A tryptophan on a helix of the target, a bacterial DUF309 domain-containing protein, was the landmark of this binding site. The largely helical surface around it mixed nonpolar side chains, including a second tryptophan, with a histidine, a glutamate and several lysines. The binder was a nanobody (VHH).

Target sequence: MREDTEHLEVAYREGLRLFNAGHYWHAHEQWEYCWLRVEGEAATFYKAIIQTAAALVKWQQGNRRGLALNWAKSRQRLLSLPRHYQGLDLVKLRQAMDALDDGASEAPPVLMVVQ

Starting nanobody: QVQLVESGGGLVQAGGSLRLSCAASGRTDRLLAMGWFRQAQGKEREFVATIGVITDFEYYTNSVKGRFTISRDDATNTVYLQMNSLKPEDTAIYYCAALAAGKDPNIYRPESYNYWGQGTQVTVSS

Modelled complex:
Amino acid sequence: MREDTEHLEVAYREGLRLFNAGHYWHAHEQWEYCWLRVEGEAATFYKAIIQTAAALVKWQQGNRRGLALNWAKSRQRLLSLPRHYQGLDLVKLRQAMDALDDGASEAPPVLMVVQ
Amino acid sequence: QVQLVESGGGLVQAGGSLRLSCAASGRTDRLLAMGWFRQAQGKEREFVATIGVITDFEYYTNSVKGRFTISRDDATNTVYLQMNSLKPEDTAIYYCAALAAGKDPNIYRPESYNYWGQGTQVTVSS
């Protein structure tokens, strides 16, 4: 039987894998599982990456307004967190998403966890 | 811990429109989804529509797609159901519901929802 902590880590990592594969809708489902089970700063973090994934779903649909609205919410939450959180560089994430939102880039972010 | 207050039900002729509202208050910072279920006389409560509070993703049962629109106002924690092209088979008590927690949250199942409004009657006459 798996412990709740193991299930959280599995869902977090599966969300990262799905996100990096461009499966943003499915990534957000994994992270909503996590969000329901955490509090405080962790809850802010999961809400932010869920909203990043939602922005990218809108981007894949060609919905640039949906991208901008969801990213704006996520961006504010990411600013309230330390630069490095749960192995991610949140400054690099914000930079990649800002470039995508501004139209300066067509490359979505890749989330790399530092071991 | 979360209170849901519904409004907007009533009597309308077939082909008409109604807009339901549901305001959430209390500890709303952990809500994942808010939506609507309905129960016609003699039937089980069934899913109508739900909106993801974090994502604003919209989900509909097939029979209402293209006729009903769910929306959310983040500032007021209020969810709306715009019901257009109403049919007599839409007659039911409509319940607002909110999902905050659960081992296996399924937005389509009423058992996954933690909080419920008291319901508002929608009657569509032919």
């Amino acid at each position: 039987m798996r412990e709740d902590t193991e299930h959280l880590e599995v869902a977090y990592r599966e969300g990262l894998r799905l996100f990096n594969a461009g499966h943003y809708w499915h990534a957000h489902e994994q992270w909503e599982y996590c969000w329901l089970r955490v509090e405080g700063e962790a809850a802010t973090f999961y809400k932010a990456i869920i909203q990043t994934a939602a922005a990218l779903v809108k981007w894949q649909q060609g919905n640039r307004r949906g991208l901008a609205l969801n990213w704006a919410k996520s961006r504010q939450r990411l600013l309230s967190l330390p630069r490095h959180y749960q192995g991610l560089d949140l400054v690099k994430l914000r930079q990649a998403m800002d470039a995508l939102d501004d139209g300066a880039s067509e490359a979505p972010p890749v989330l790399m966890v530092v071991q | 811990q979360v209170q849901l207050v519904e409004s907007g039900g009533g009597l309308v002729q077939a082909g008409g429109s109604l807009r339901l509202s549901c305001a959430a208050s209390g500890r709303t910072d952990r809500l994942l989804a808010m939506g609507w279920f309905r129960q016609a006389q003699g039937k089980e409560r069934e899913f109508v529509a739900t909106i993801g509070v974090i994502t604003d993703f919209e989900y509909y049962t097939n029979s209402v797609k293209g006729r009903f629109t769910i929306s959310r106002d983040d500032a007021t924690n209020t969810v709306y159901l715009q019901m257009n092209s109403l049919k007599p088979e839409d007659t039911a008590i409509y319940y607002c519901a909110a999902l905050a927690a659960g081992k296996d949250p399924n937005i389509y199942r009423p058992e996954s929802y933690n909080y419920w409004g008291q319901g508002t009657q929608v009657t569509v006459s032919s």

All structures and binding outcomes described here came from a predictive model, and none was measured. Residues are numbered sequentially along each chain, without an antibody numbering scheme.

At the start, the binder's R30 and L32 in CDR1 and I54 in CDR2 met that tryptophan, target W35. Binder F57 and Y59 lay against target W25, binder D56 formed a salt bridge with target K73, and the CDR3 backbone hydrogen-bonded to target R37. Each step made one mutation in the reference, meaning the best design up to that point.

## Step 1: D29S

The D29S variant was predicted to lose much of its affinity, so the starting design remained the reference. D29 in CDR1 had only grazed target W35 and K47, yet with serine the binder could not be placed reliably. Such light contacts did not explain the loss, though the carboxylate may have helped shape the loop.

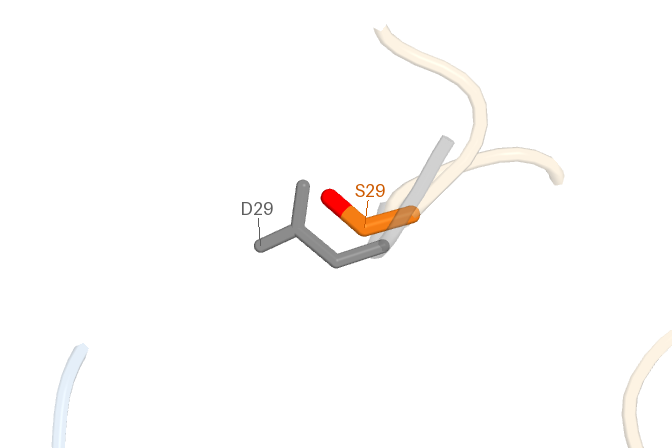
D29S, with the old side chain gray and the new one orange; target residues, blue in other close-ups, were too distant to draw. Dashes in these pictures mark polar contacts in a single prediction; the text follows the consensus of the predictions, so the two can differ.

## Step 2: L32F

With L32F, the binder ranked above the reference in predicted binding, and the mutation was carried forward. Like leucine, phenylalanine at this CDR1 position rested against target E32, W35 and L36, and its broader face probably covered them better. The interface also shifted: binder A101 gained contact with target W35 and L36, while binder T55 left target H28 and binder G102 lost its backbone hydrogen bond to target R37.

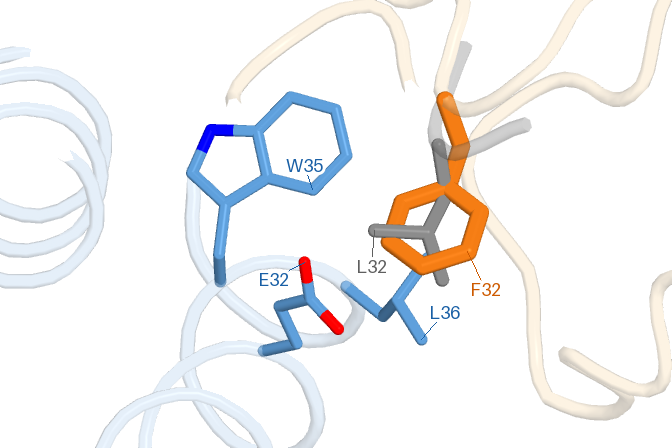
L32F with target E32, W35 and L36.

## Step 3: Y59L

The prediction marked Y59L as strongly affinity-reducing, and tyrosine stayed. Y59 in CDR2 had leaned on target W25, whereas the leucine variant had no dependable bound arrangement. A flat aromatic ring may have met the tryptophan in a way that a shorter, branched side chain could not.

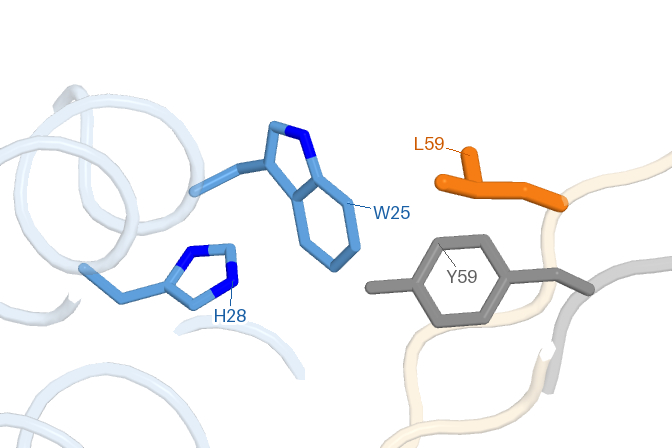
Y59L with target W25 and H28.

## Step 4: F57W

For F57W, the model expected binding to fall sharply, and the mutation was dropped. Binder F57 in CDR2 had nestled among target W25, H28, A54, V57 and K58. With tryptophan there, no convincing complex emerged, which suggested that the double ring was too bulky for this space.

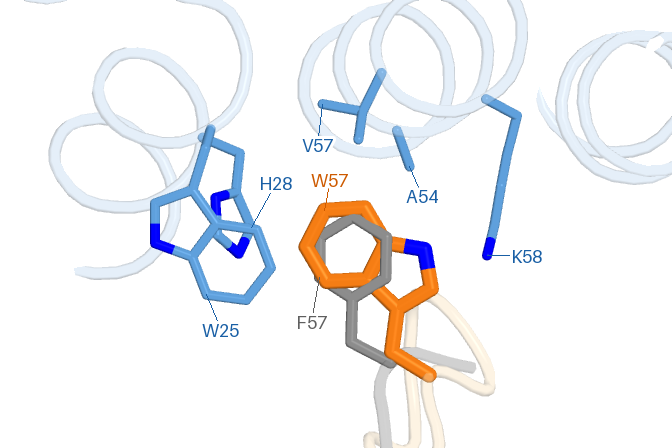
F57W among target W25, H28, A54, V57 and K58.

## Step 5: P105V

Introduced into the reference, P105V produced essentially no change in predicted binding and was not adopted. Proline and valine at this CDR3 position both touched target L36, so either small nonpolar side chain seemed adequate. Binder K103 gained a salt bridge with target D4, but the added contact brought no net advantage.

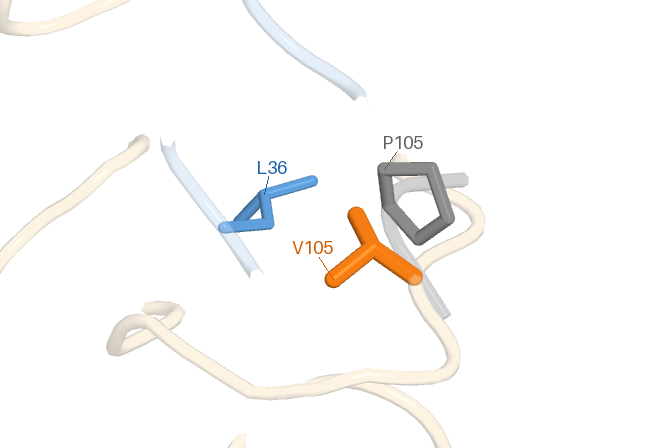
P105V beside target L36.

## Step 6: L31M

Predicted binding after L31M was reduced, and leucine was retained. Both side chains at this CDR1 position only brushed target W35. Elsewhere, binder Y59 lost its contact with target W25, so the longer methionine may have acted indirectly by changing how the loops sat on the target.

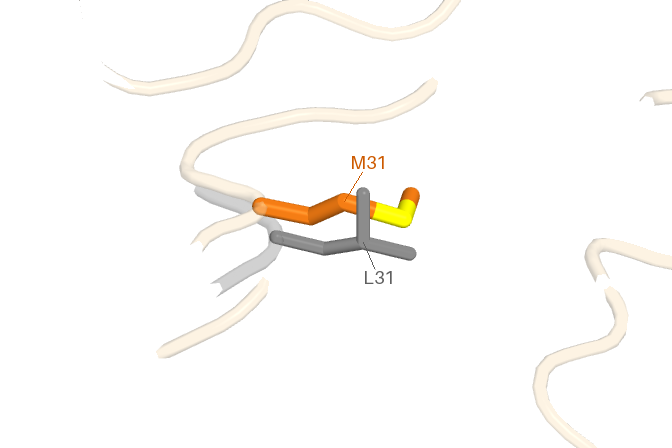
L31M, with no target residue near enough to be drawn.

## Step 7: A101S

The A101S variant was predicted to bind far more weakly and was set aside. In the reference, A101 in CDR3 sat against target W35 and L36; with serine, the binder's placement became uncertain. A hydroxyl pressed against nonpolar groups gives up hydrogen bonds to water, a plausible cost even for so small a change in size.

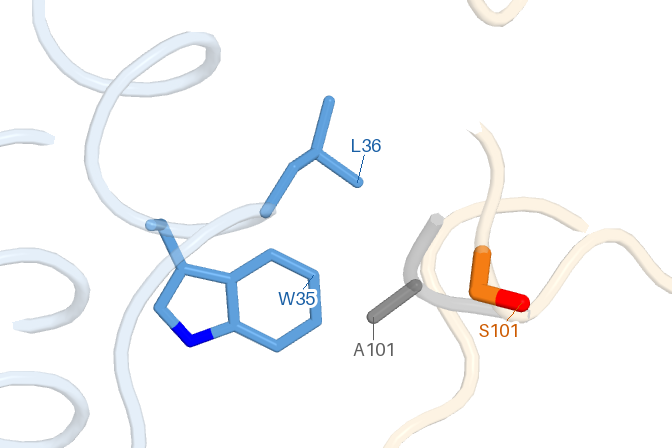
A101S laid onto the earlier design's pose, with target W35 and L36.

## Step 8: I54F

With I54F, the binder ranked far below the reference in predicted binding, so isoleucine stayed. Binder I54 in CDR2 had fitted against target W35, K47, I50 and Q51, with a backbone hydrogen bond to Q51. The variant yielded no trustworthy complex. This enclosed spot probably suited a compact, branched side chain and lacked room for a rigid ring.

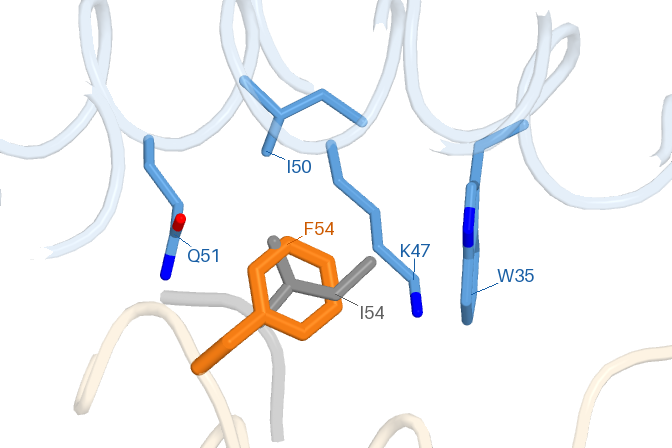
I54F among target W35, K47, I50 and Q51.

## Step 9: G52K

The prediction classed G52K as affinity-enhancing, and it joined L32F in the reference. Glycine at this CDR2 position had made no lasting contact with the target. Lysine lay along target E32 and formed a salt bridge with it. The gain likely came from reaching an available negative charge while leaving the other contacts intact.

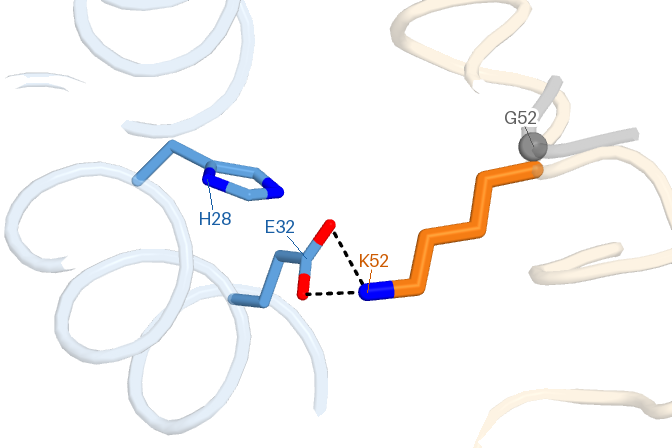
G52K with target H28 and E32.

## Step 10: R30T

For R30T, the model expected binding to fall, and arginine was kept. R30 in CDR1 had hydrogen-bonded to the backbone of target W35 and V38 while resting on W35. Threonine, presumably too short to reach, made no consistent contact. Binder I54 also lost target I50, and binder A101 came away from target W35 and L36.

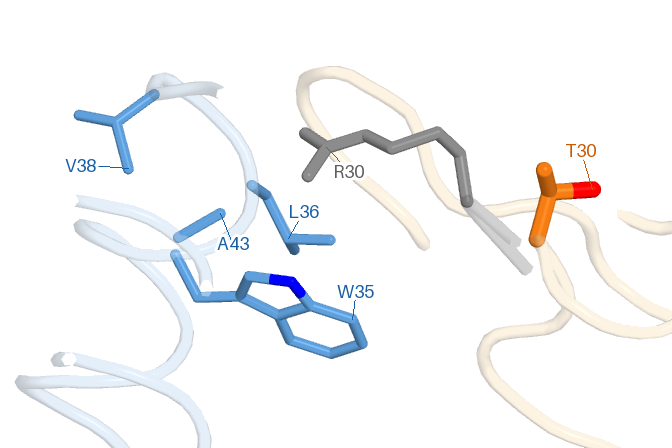
R30T with target W35, L36, V38 and A43.

## Step 11: R30G

Introduced into the reference, R30G produced a large loss in predicted binding and was discarded. The arginine's hydrogen bonds and packing disappeared again, along with the contact between binder A101 and target L36. The contacts did not explain why glycine cost more than threonine; added flexibility in CDR1 was one possibility.

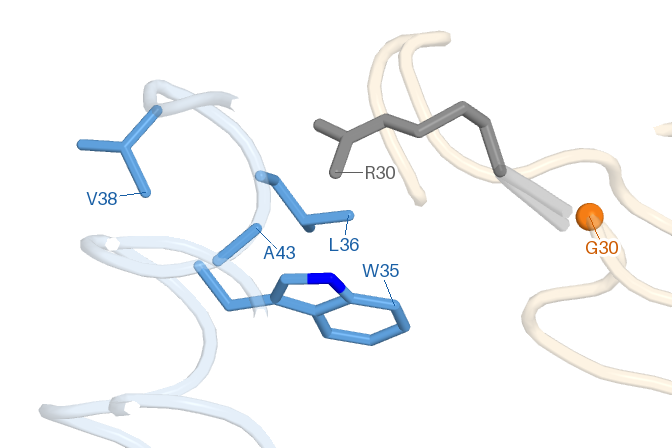
R30G with target W35, L36, V38 and A43.

## Step 12: F57M

Computed binding after F57M was greatly reduced, leaving the reference unchanged. Methionine still met target W25, H28 and A54 but no longer reached target V57 and K58, and binder R30 lost its hydrogen bond to the backbone of target W35. A slim, flexible chain apparently could not fill the space as the ring had.

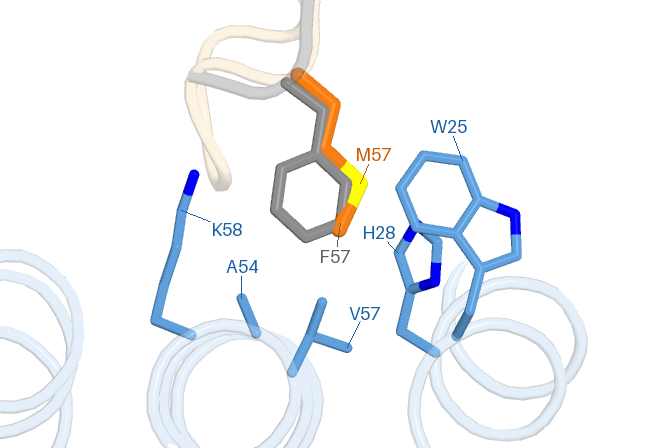
F57M among target W25, H28, A54, V57 and K58.

## Step 13: K52R

The K52R variant was predicted to lose affinity, so lysine stayed. Arginine preserved the salt bridge with target E32 but not the packing against it, and binder R30 lost its hydrogen bond to the backbone of target W35. Shape seemed to matter as well as charge, with arginine's broad tip fitting less well.

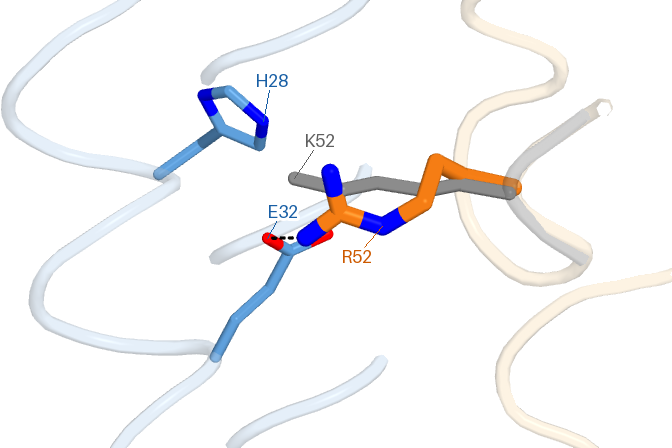
K52R with target H28 and E32.

## Step 14: Y59F

With Y59F, the binder ranked above the reference in modelled binding, and the mutation was carried forward with L32F and G52K. Both rings lay against target W25, so the contacts alone did not account for the gain. Removing the hydroxyl may have spared a polar group an unfavorable setting while preserving the aromatic face that leucine had lacked.

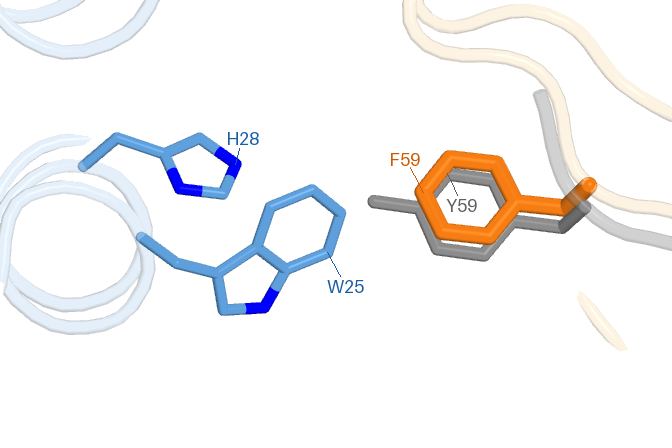
Y59F with target W25 and H28.

## Step 15: F57I

The prediction marked F57I as strongly affinity-reducing, and it was not kept. Isoleucine touched target W25 and H28 but lost target A54, V57 and K58, while binder F59 parted from target W25. The shorter, branched side chain probably could not span the pocket, and may have unsettled the neighboring ring too.

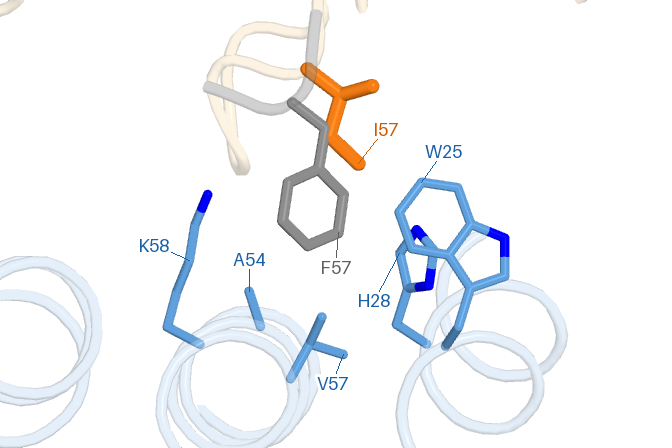
F57I among target W25, H28, A54, V57 and K58.

## Step 16: F57L

For F57L, the model expected binding to fall steeply, and the reference stood. Leucine likewise kept target W25 and H28 while losing target A54, V57 and K58. A new contact between binder K103 and target R37 did not compensate. Moving the branch point had not restored the reach, which suggested that hydrophobicity alone was insufficient.

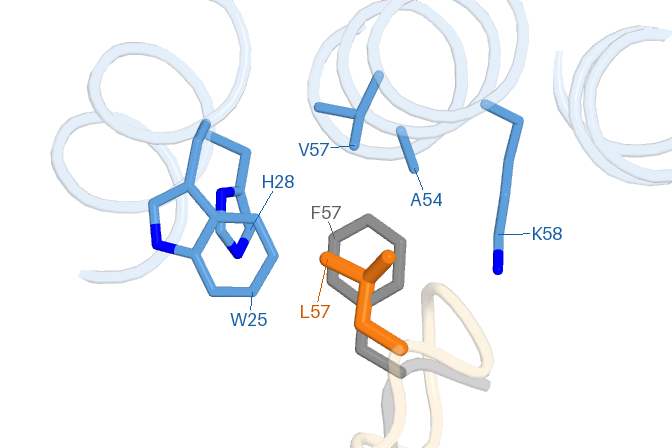
F57L among target W25, H28, A54, V57 and K58.

## Step 17: F57Y

Introduced into the reference, F57Y produced a large drop in predicted binding, so phenylalanine remained. Tyrosine held on to target W25, H28 and A54 but lost target V57 and K58. Its hydroxyl may have crowded the pocket or lacked a hydrogen-bond partner there, displacing an otherwise suitable ring.

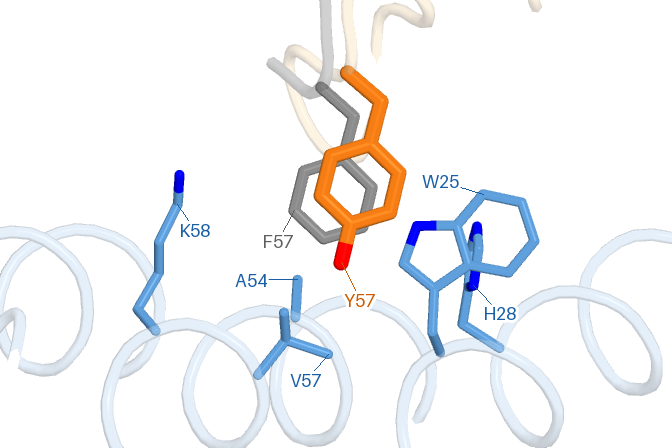
F57Y among target W25, H28, A54, V57 and K58.

## Step 18: F59W

Predicted binding after F59W was reduced, and the mutation was not adopted. Tryptophan lay against target W25 just as phenylalanine had, leaving no clear explanation in the contacts. Taken with leucine and tyrosine, it suggested that this position preferred a modestly sized aromatic ring without polar groups.

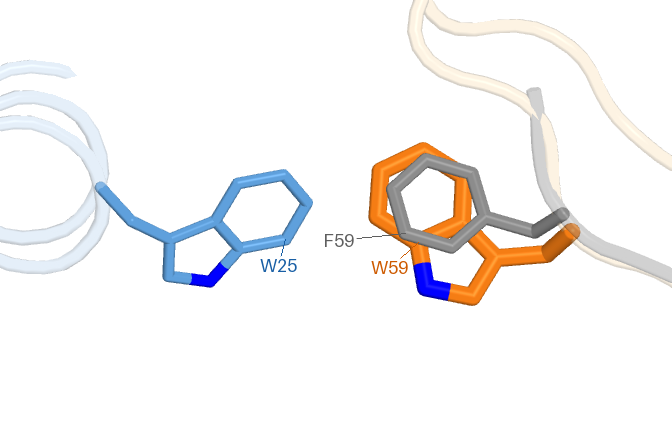
F59W beside target W25.

## The final design and what the target favored

The best design was the reference established in step 14, carrying L32F, G52K and Y59F. Its predicted binding was far better than that of the start, and its interface was modelled with confidence.

Final nanobody: QVQLVESGGGLVQAGGSLRLSCAASGRTDRLFAMGWFRQAQGKEREFVATIKVITDFEFYTNSVKGRFTISRDDATNTVYLQMNSLKPEDTAIYYCAALAAGKDPNIYRPESYNYWGQGTQVTVSS

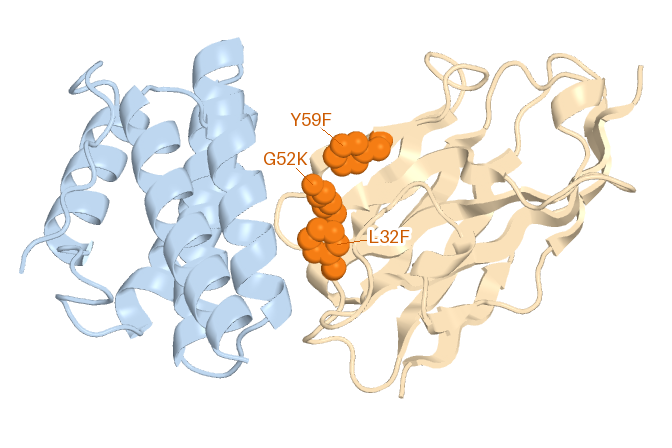
The whole final complex, with the target pale blue, the binder pale orange and the side chains that differ from the start as orange spheres.

The predictions favored a binder that engaged both target tryptophans. Around target W35, that meant a long arginine at binder position 30 to reach the target backbone, phenylalanine at 32, compact isoleucine at 54 and small, nonpolar alanine at 101. Around target W25, it meant phenylalanine at both binder positions 57 and 59. Position 57 was especially exacting, since larger, more polar and nonaromatic replacements all fared far worse. Target E32 was best matched by lysine at binder position 52, which supplied packing as well as charge.

The predictions argued against shortening binder R30, putting a ring at binder position 54, adding a hydroxyl at 57, 59 or 101, or using leucine or tryptophan at 59. They also favored keeping binder D29 and L31 despite their faint contacts, whereas position 105 accepted proline or valine. Near target K73, the salt bridge from binder D56 and the like charge of framework R72 were present in both the starting and final designs, and neither position was tested.